# Fitting a nanobody to a YdhG-like protein

The target, a bacterial YdhG-like domain-containing protein: MWKCPKCGREFKNTEQDHFCGKPNSIDEYIAAQSESVRPLLQSIRETIHAAAPEATEKISWQMPTFWQDENLIHFAAFKKHIGIYPGGEATAEFAERLAGYRTSKGAIQLPLGKPIDDELIADIVAWRIRRKAKGSEIT

The starting binder, a nanobody (VHH): QLQLVESGGGLVQAGGSLRLSCTASGSTDDWGWFRQGPGKEREFVAYIYVGIGFTYYADSVKGRFTISRDNAKNTLYLQMNSLKSEDTAVYYCAAEVYDGGGFGDVWGKGTRVTVSS

Computed backbone of the complex, before any changes:
Amino acid sequence: MWKCPKCGREFKNTEQDHFCGKPNSIDEYIAAQSESVRPLLQSIRETIHAAAPEATEKISWQMPTFWQDENLIHFAAFKKHIGIYPGGEATAEFAERLAGYRTSKGAIQLPLGKPIDDELIADIVAWRIRRKAKGSEIT
Amino acid sequence: QLQLVESGGGLVQAGGSLRLSCTASGSTDDWGWFRQGPGKEREFVAYIYVGIGFTYYADSVKGRFTISRDNAKNTLYLQMNSLKSEDTAVYYCAAEVYDGGGFGDVWGKGTRVTVSS
């Protein structure tokens, strides 16, 4: 194992070529956010984890991500909202329940001044997992 | 292991255009372009997040560069328009992959772009 002396990331190969300058973990990402936003991000992270207990956490370039064979869902903090990125099929499936939010293809904006709907997030994640599982069961 | 091969670099006059290609040996979810100019550190140029179609650009290239992909060919593109001398660099394709021991970055060897005045 080799640890980059500049960013602290660990790699299999000595002097592994990589991009320094992104957080190594969702913990590091959240710690870099304002104190007022950290509990919201942690709550979203825990909600996603409970719905996807076998998913792996990672940072996809700039965004916290849950990964299970492929990217499952991303989330990130912005100035006025938290972004949730479950993909376009998910935002289409949940369009009726998302009517009160600003959405675009694959993206949902959760305003910081509005209570987070944990059940909606959990249902979206569970739907993503069930869709993948059904695809795997087809011969 | 995933392999990335860049092509399309060359010498071009300022104001001109080039399209870079990166062919992957397999599927990857997260791809991007980076560059390293003479005497500088490697810097981010553009990302694409597969599955959501989200693209993200460095401020220095916004409005001039466009990232895109062809899923059928496992190929990522960078269309570079209105090139400036400060765009001179080696351009690298990169992807994040799981290698059995964790997530890591995979890089191509790079393709050189020289913008002459």
């Amino acid at each position: 194992m080799w640890k980059c002396p500049k960013c602290g990331r660990e790699f299999k190969n000595t002097e592994q070529d990589h991009f320094c300058g992104k957080p190594n973990s969702i913990d590091e990402y959240i710690a870099a956010q304002s104190e007022s936003v950290r509990p919201l991000l942690q709550s979203i992270r825990e909600t996603i984890h409970a719905a996807a207990p076998e998913a792996t956490e990672k940072i996809s370039w700039q965004m916290p991500t849950f990964w299970q064979d492929e990217n499952l869902i991303h989330f990130a903090a912005f100035k006025k909202h938290i972004g949730i990125y479950p993909g376009g099929e998910a935002t289409a499936e949940f369009a009726e329940r998302l009517a009160g939010y600003r959405t675009s293809k694959g993206a949902i904006q959760l305003p910081l001044g509005k209570p987070i709907d944990d059940e909606l997030i959990a249902d979206i994640v569970a739907w993503r997992i069930r869709r993948k599982a059904k695809g795997s069961e087809i011969t | 292991q995933l392999q990335l091969v860049e092509s399309g670099g060359g010498l071009v006059q300022a104001g001109g255009s080039l399209r870079l290609s990166c062919t992957a040996s397999g599927s990857t979810d997260d791809w991007g372009w980076f560059r390293q100019g003479p005497g500088k550190e490697r810097e981010f140029v553009a990302y694409i997040y597969v599955g959501i179609g989200f693209t993200y650009y460095a401020d220095s290239v916004k409005g001039r560069f466009t990232i895109s992909r062809d899923n059928a060919k496992n190929t990522l593109y960078l269309q570079m328009n209105s090139l400036k001398s400060e765009d001179t660099a080696v351009y690298y394709c990169a992807a994040e992959v799981y290698d059995g021991g964790g997530f890591g970055d995979v890089w191509g060897k790079g393709t050189r772009v020289t913008v002459s005045s």

The site combines target strands and loops. It offers aromatic surfaces at F19, W61 and Y85, interspersed with polar and charged residues such as K58, S60 and N71. Numbering is sequential along each chain, not by an antibody scheme.

All structures and outcomes here are computer predictions, with no laboratory measurement behind them. Each round changes the best binder so far, called the reference, and is compared with it.

## Round 1: D99→L and D105→P

Binder D99 has no steady partner, while D105 forms a salt bridge with target R9. Computed binding goes up, and both changes enter the reference.

In a shifted pose, L99 rests against target F11, Q16 and H18, and P105 against target D17, H18 and F19. Nonpolar side chains probably suit this ring-rich patch better than carboxylates, though neither change can take sole credit.

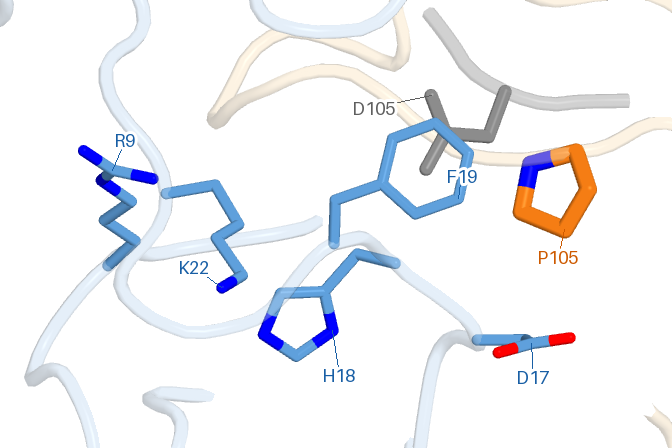
Binder D105→P, old side chain gray and new orange, with target R9, D17, H18 and F19 in blue. Throughout, dashed lines are the polar contacts of just the one model drawn; the discussion ignores those that don't recur across predictions.

## Round 2: Y49→V

Binder Y49 lies against target S60, W61, M63 and H74. With valine, computed binding goes down sharply, and the reference stands.

No reliable pose emerges. A short, branched side chain likely cannot span the surface that the ring covers.

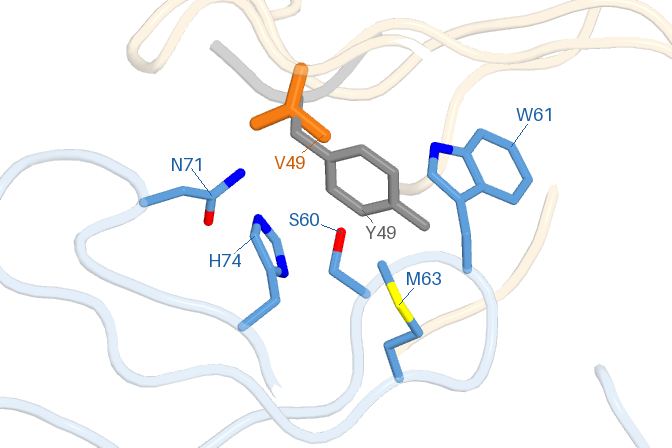
Binder Y49→V near target S60, W61, M63 and H74.

## Round 3: Y49→F

The same binder tyrosine, touching target S60, W61, M63 and H74, now loses its hydroxyl. Computed binding goes up, so F49 is kept.

The ring retains those partners, and binder D30 gains packing against target S60. The hydroxyl may have been costly to bury without a good hydrogen bond.

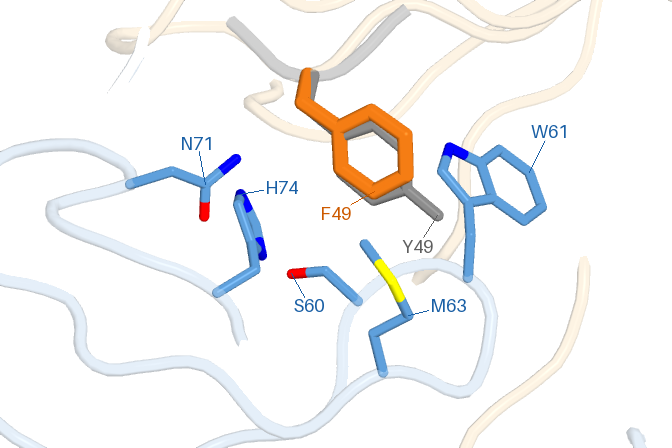
Binder Y49→F beside target S60, W61, M63 and H74.

## Round 4: G104→T and P105→D

Binder G104 grazes target D17, H18 and F19, where P105 sits closely. The pair sends computed binding far down and is dropped.

T104 hydrogen-bonds to target Q16, and D105 regains the salt bridge to target R9. However, the pose shifts and binder D30 loses packing against target S60 and W61. The new polar bonds apparently fail to repay that disturbance.

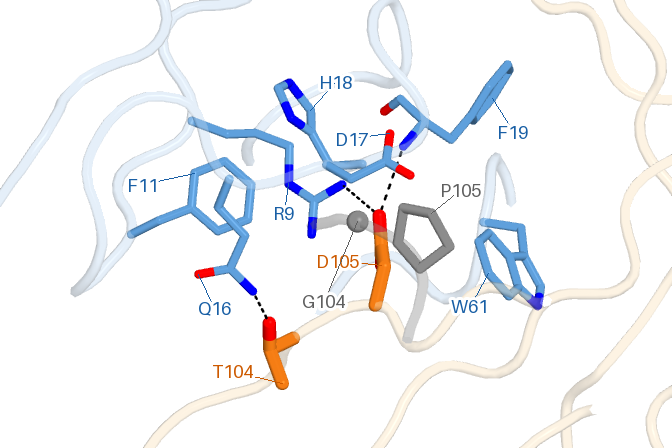
Binder G104→T and P105→D with target R9, Q16, D17, H18 and F19.

## Round 5: D30→S and P105→D

Binder D30 forms a salt bridge with target K58 and hydrogen bonds with target S60 and N71. Binder P105 covers target D17 through F19. Computed binding goes down steeply, and neither change is kept.

The pose is too uncertain to read. Serine cannot supply the salt bridge, but losing the proline may matter too.

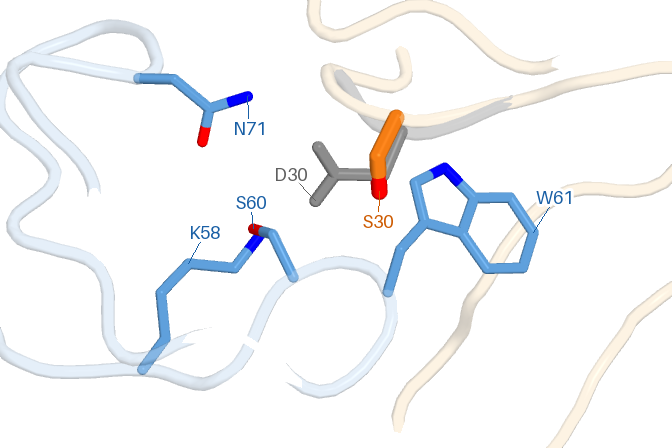
Binder D30→S, laid onto the earlier pose, with target K58, S60, W61 and N71.

## Round 6: D30→S and P105→Y

Serine again replaces binder D30, the partner of target K58, while tyrosine replaces the proline on target D17 through F19. Computed binding goes far down, leaving the reference unchanged.

The binder shifts, with both new residues hydrogen-bonding to target W61 and Y105 touching target F19. The shared serine casts suspicion on losing D30, although neither round isolates it.

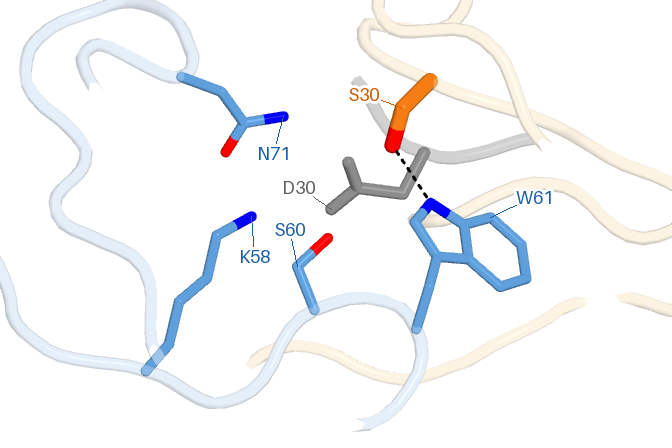
Binder D30→S among target K58, S60, W61 and N71.

## Round 7: Y56→W

Binder Y56 makes no consistent contact with the target. With tryptophan, computed binding goes up, and W56 joins the reference.

W56 meets target F78 and Y85, and the backbone of binder W31 gains a hydrogen bond to target W61. The larger ring system plausibly reaches an aromatic patch that tyrosine misses.

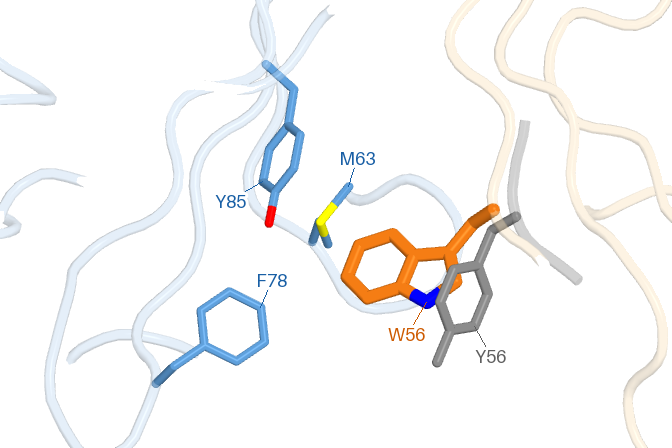
Binder Y56→W with target M63, F78 and Y85.

## Round 8: F49→L

Binder F49 contacts target S60, W61, M63 and H74. Computed binding goes down with leucine, so phenylalanine stays.

L49 retains only target H74. Together with the valine result, this suggests that the position needs a broad, flat ring as well as hydrophobicity.

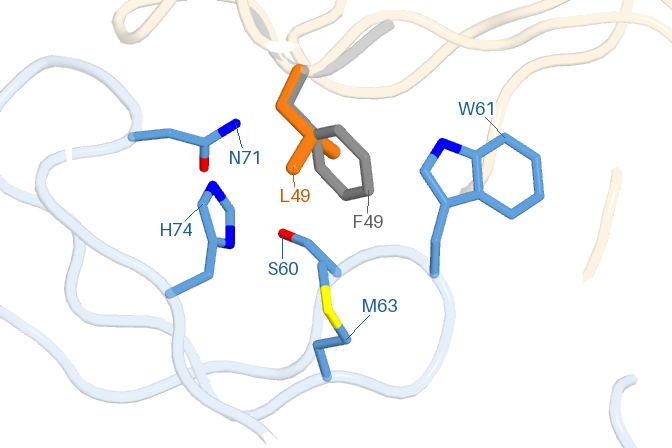
Binder F49→L near target S60, W61, M63 and H74.

## Round 9: I52→V and P105→D

Binder I52 touches target H74, Y85, P86 and G87, while P105 lies on target D17 through F19. Computed binding goes down heavily, and the reference holds.

V52 loses target Y85, D105 pairs with target R9, and the pose shifts. Every return to D105 has accompanied a large drop, making it the likelier cause, though it is never tested alone.

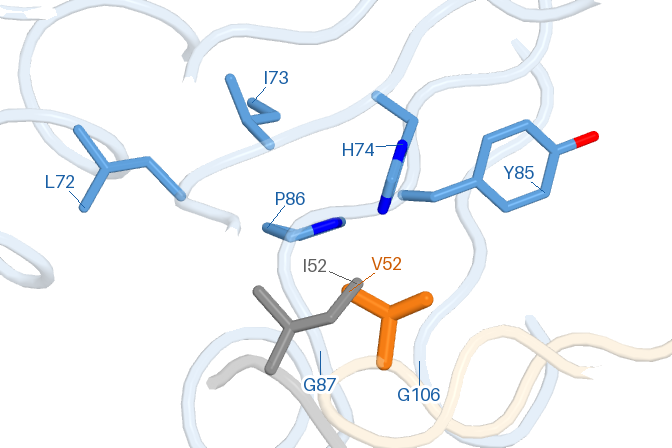
Binder I52→V with target H74, Y85, P86 and G87.

## Round 10: D30→I

Binder D30 bonds to target K58, S60 and N71 and leans on target W61. Isoleucine takes computed binding far down and is discarded.

No dependable pose is found. This single change suggests that the carboxylate is an anchor, since isoleucine offers neither its charge nor its hydrogen bonds.

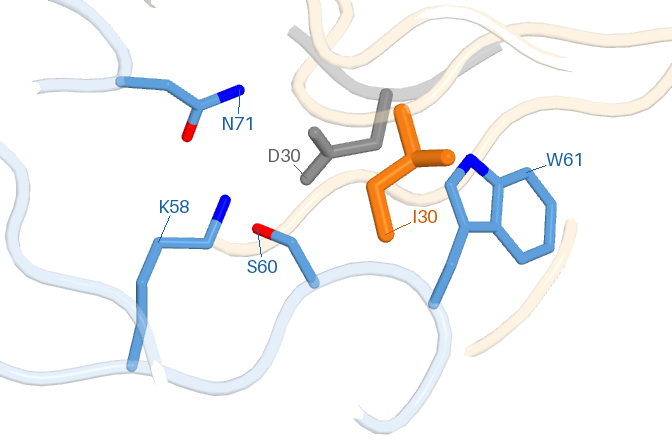
Binder D30→I, laid onto the earlier pose, with target K58, S60, W61 and N71.

## Round 11: Y47→W and E96→D

Binder Y47 touches target W61. Binder E96 lies along target F19, S60 and W61, hydrogen-bonding to the W61 backbone. Computed binding goes down sharply, and both original residues stay.

W47 still touches target W61 in a shifted pose. D96 gains a salt bridge to target K58 but loses target S60 and W61. Either the shorter acid or the bulkier ring could be responsible.

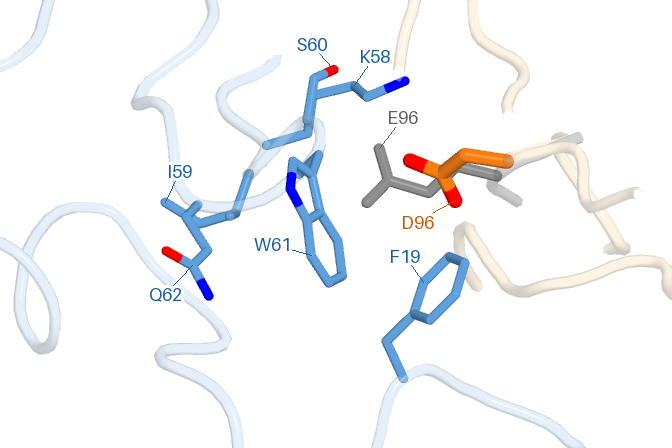
Binder E96→D beside target F19, K58, S60 and W61.

## Round 12: L99→T

Binder L99 rests on target F11 and Q16. With threonine, computed binding goes down, so leucine remains.

T99 only brushes those residues, probably because it is too short and polar to cover them well.

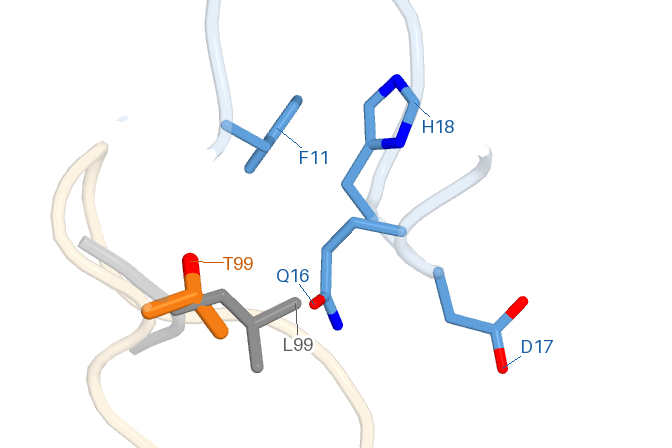
Binder L99→T near target F11, Q16 and H18.

## Round 13: F54→V and G101→Y

Binder F54 covers target Y85, G106 and A107, and the backbone of binder G101 hydrogen-bonds to target N24. Computed binding goes far down, and the pair is set aside.

V54 loses target A107. Y101 adds contact with target E10 and F11, but the backbone bond between binder F103 and target F19 disappears. Lost ring surface or lost glycine flexibility might explain the drop.

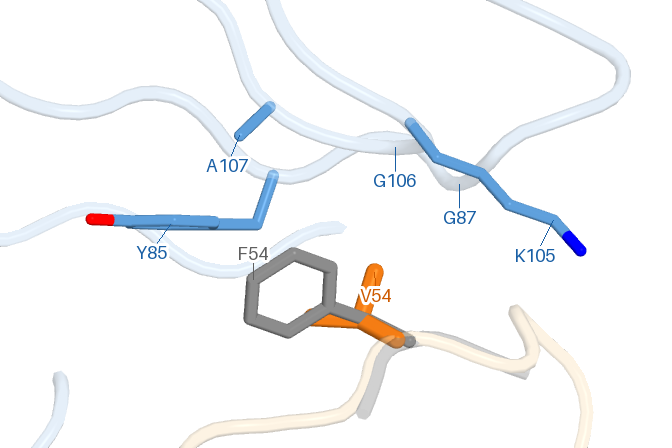
Binder F54→V with target Y85, G106 and A107.

## Round 14: V50→I

Binder V50 hydrogen-bonds through its backbone to target N71. Computed binding goes down, and valine is retained.

I50 keeps that bond, so its own contacts do not explain the result. Hydrogen bonds to target W67 and F19 vanish elsewhere, hinting at an indirect effect of the added bulk.

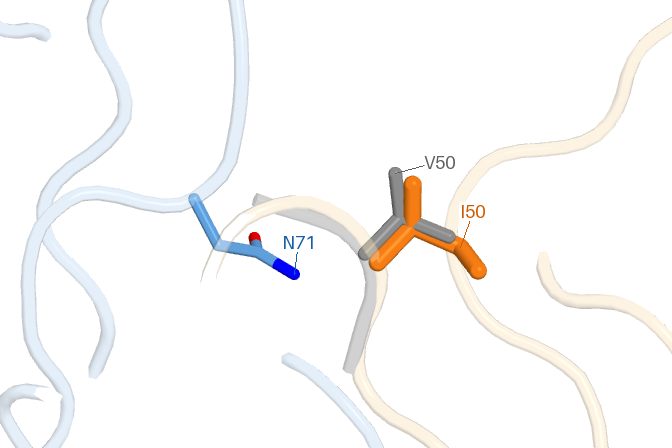
Binder V50→I beside target N71.

## Round 15: W31→Y and I52→V

The backbone of binder W31 bonds to target W61, while binder I52 touches target H74, Y85, P86 and G87. Computed binding goes up greatly, and both changes enter the reference.

Y31 keeps the backbone bond, and V52 now meets target N71, L72 and P86. Smaller side chains may let the loops settle better, but the contacts do not clearly explain so large a gain, and the credit cannot be divided.

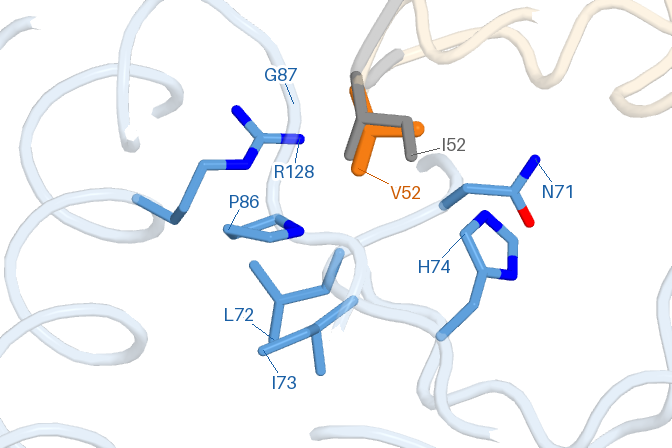
Binder I52→V among target N71, L72, H74 and P86.

## Round 16: G51→N and F103→L

Binder G51 skims target E70, N71 and R128. Binder F103 lies against target N24, K58 and I59, with backbone bonds to target F19 and N24. Computed binding goes down steeply, so the reference stands.

N51 contacts target E70, while L103 keeps the backbone bonds but packs only against target I59. Crowding at position 51 and loss of the ring are both plausible causes.

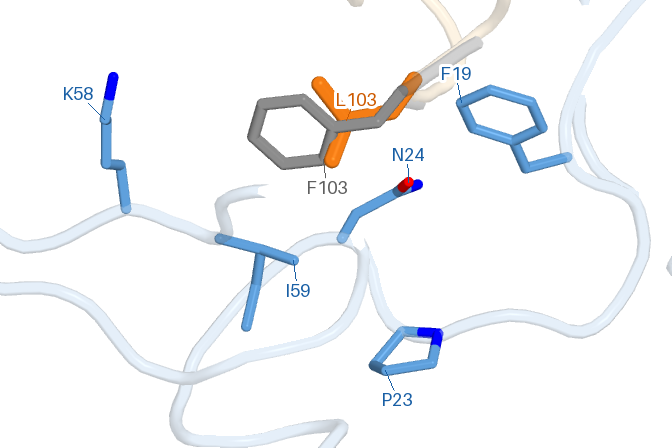
Binder F103→L with target F19, N24, K58 and I59.

## What this target wants

The best design comes from round 15, with computed binding far above the start. It carries W31→Y, Y49→F, I52→V, Y56→W, D99→L and D105→P.

Its sequence: QLQLVESGGGLVQAGGSLRLSCTASGSTDDYGWFRQGPGKEREFVAYIFVGVGFTWYADSVKGRFTISRDNAKNTLYLQMNSLKSEDTAVYYCAAEVYLGGGFGPVWGKGTRVTVSS

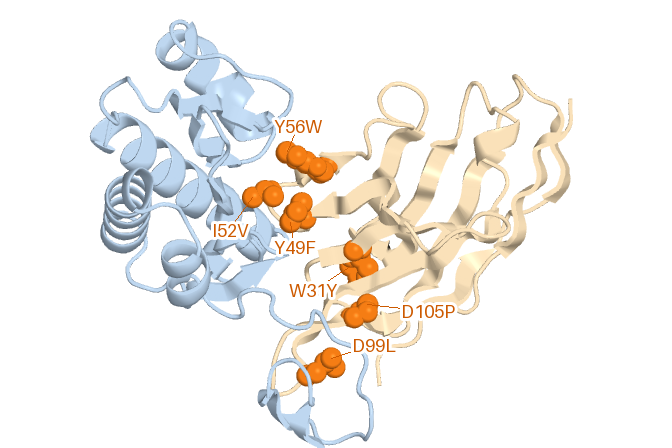
The final complex, target pale blue and binder pale orange, with side chains that differ from the start as orange spheres.

The predictions favor an interface built around target S60 and W61. There, binder position 30 wants aspartate, which also engages target K58 and N71, and position 49 wants phenylalanine. Binder E96 reaches the same region, though its contribution is not isolated.

Around this core, they favor tryptophan at binder 56 for target F78 and Y85, and leucine at binder 99 for target F11 and Q16. Proline at binder 105, over target D17 through F19, is supported only by combined changes, as are binder Y31 and V52.

They argue against removing the charge at binder 30, losing the ring at 49, enlarging V50 or restoring D105. An added salt bridge or hydrogen bond is not expected to improve binding if it unsettles the existing fit.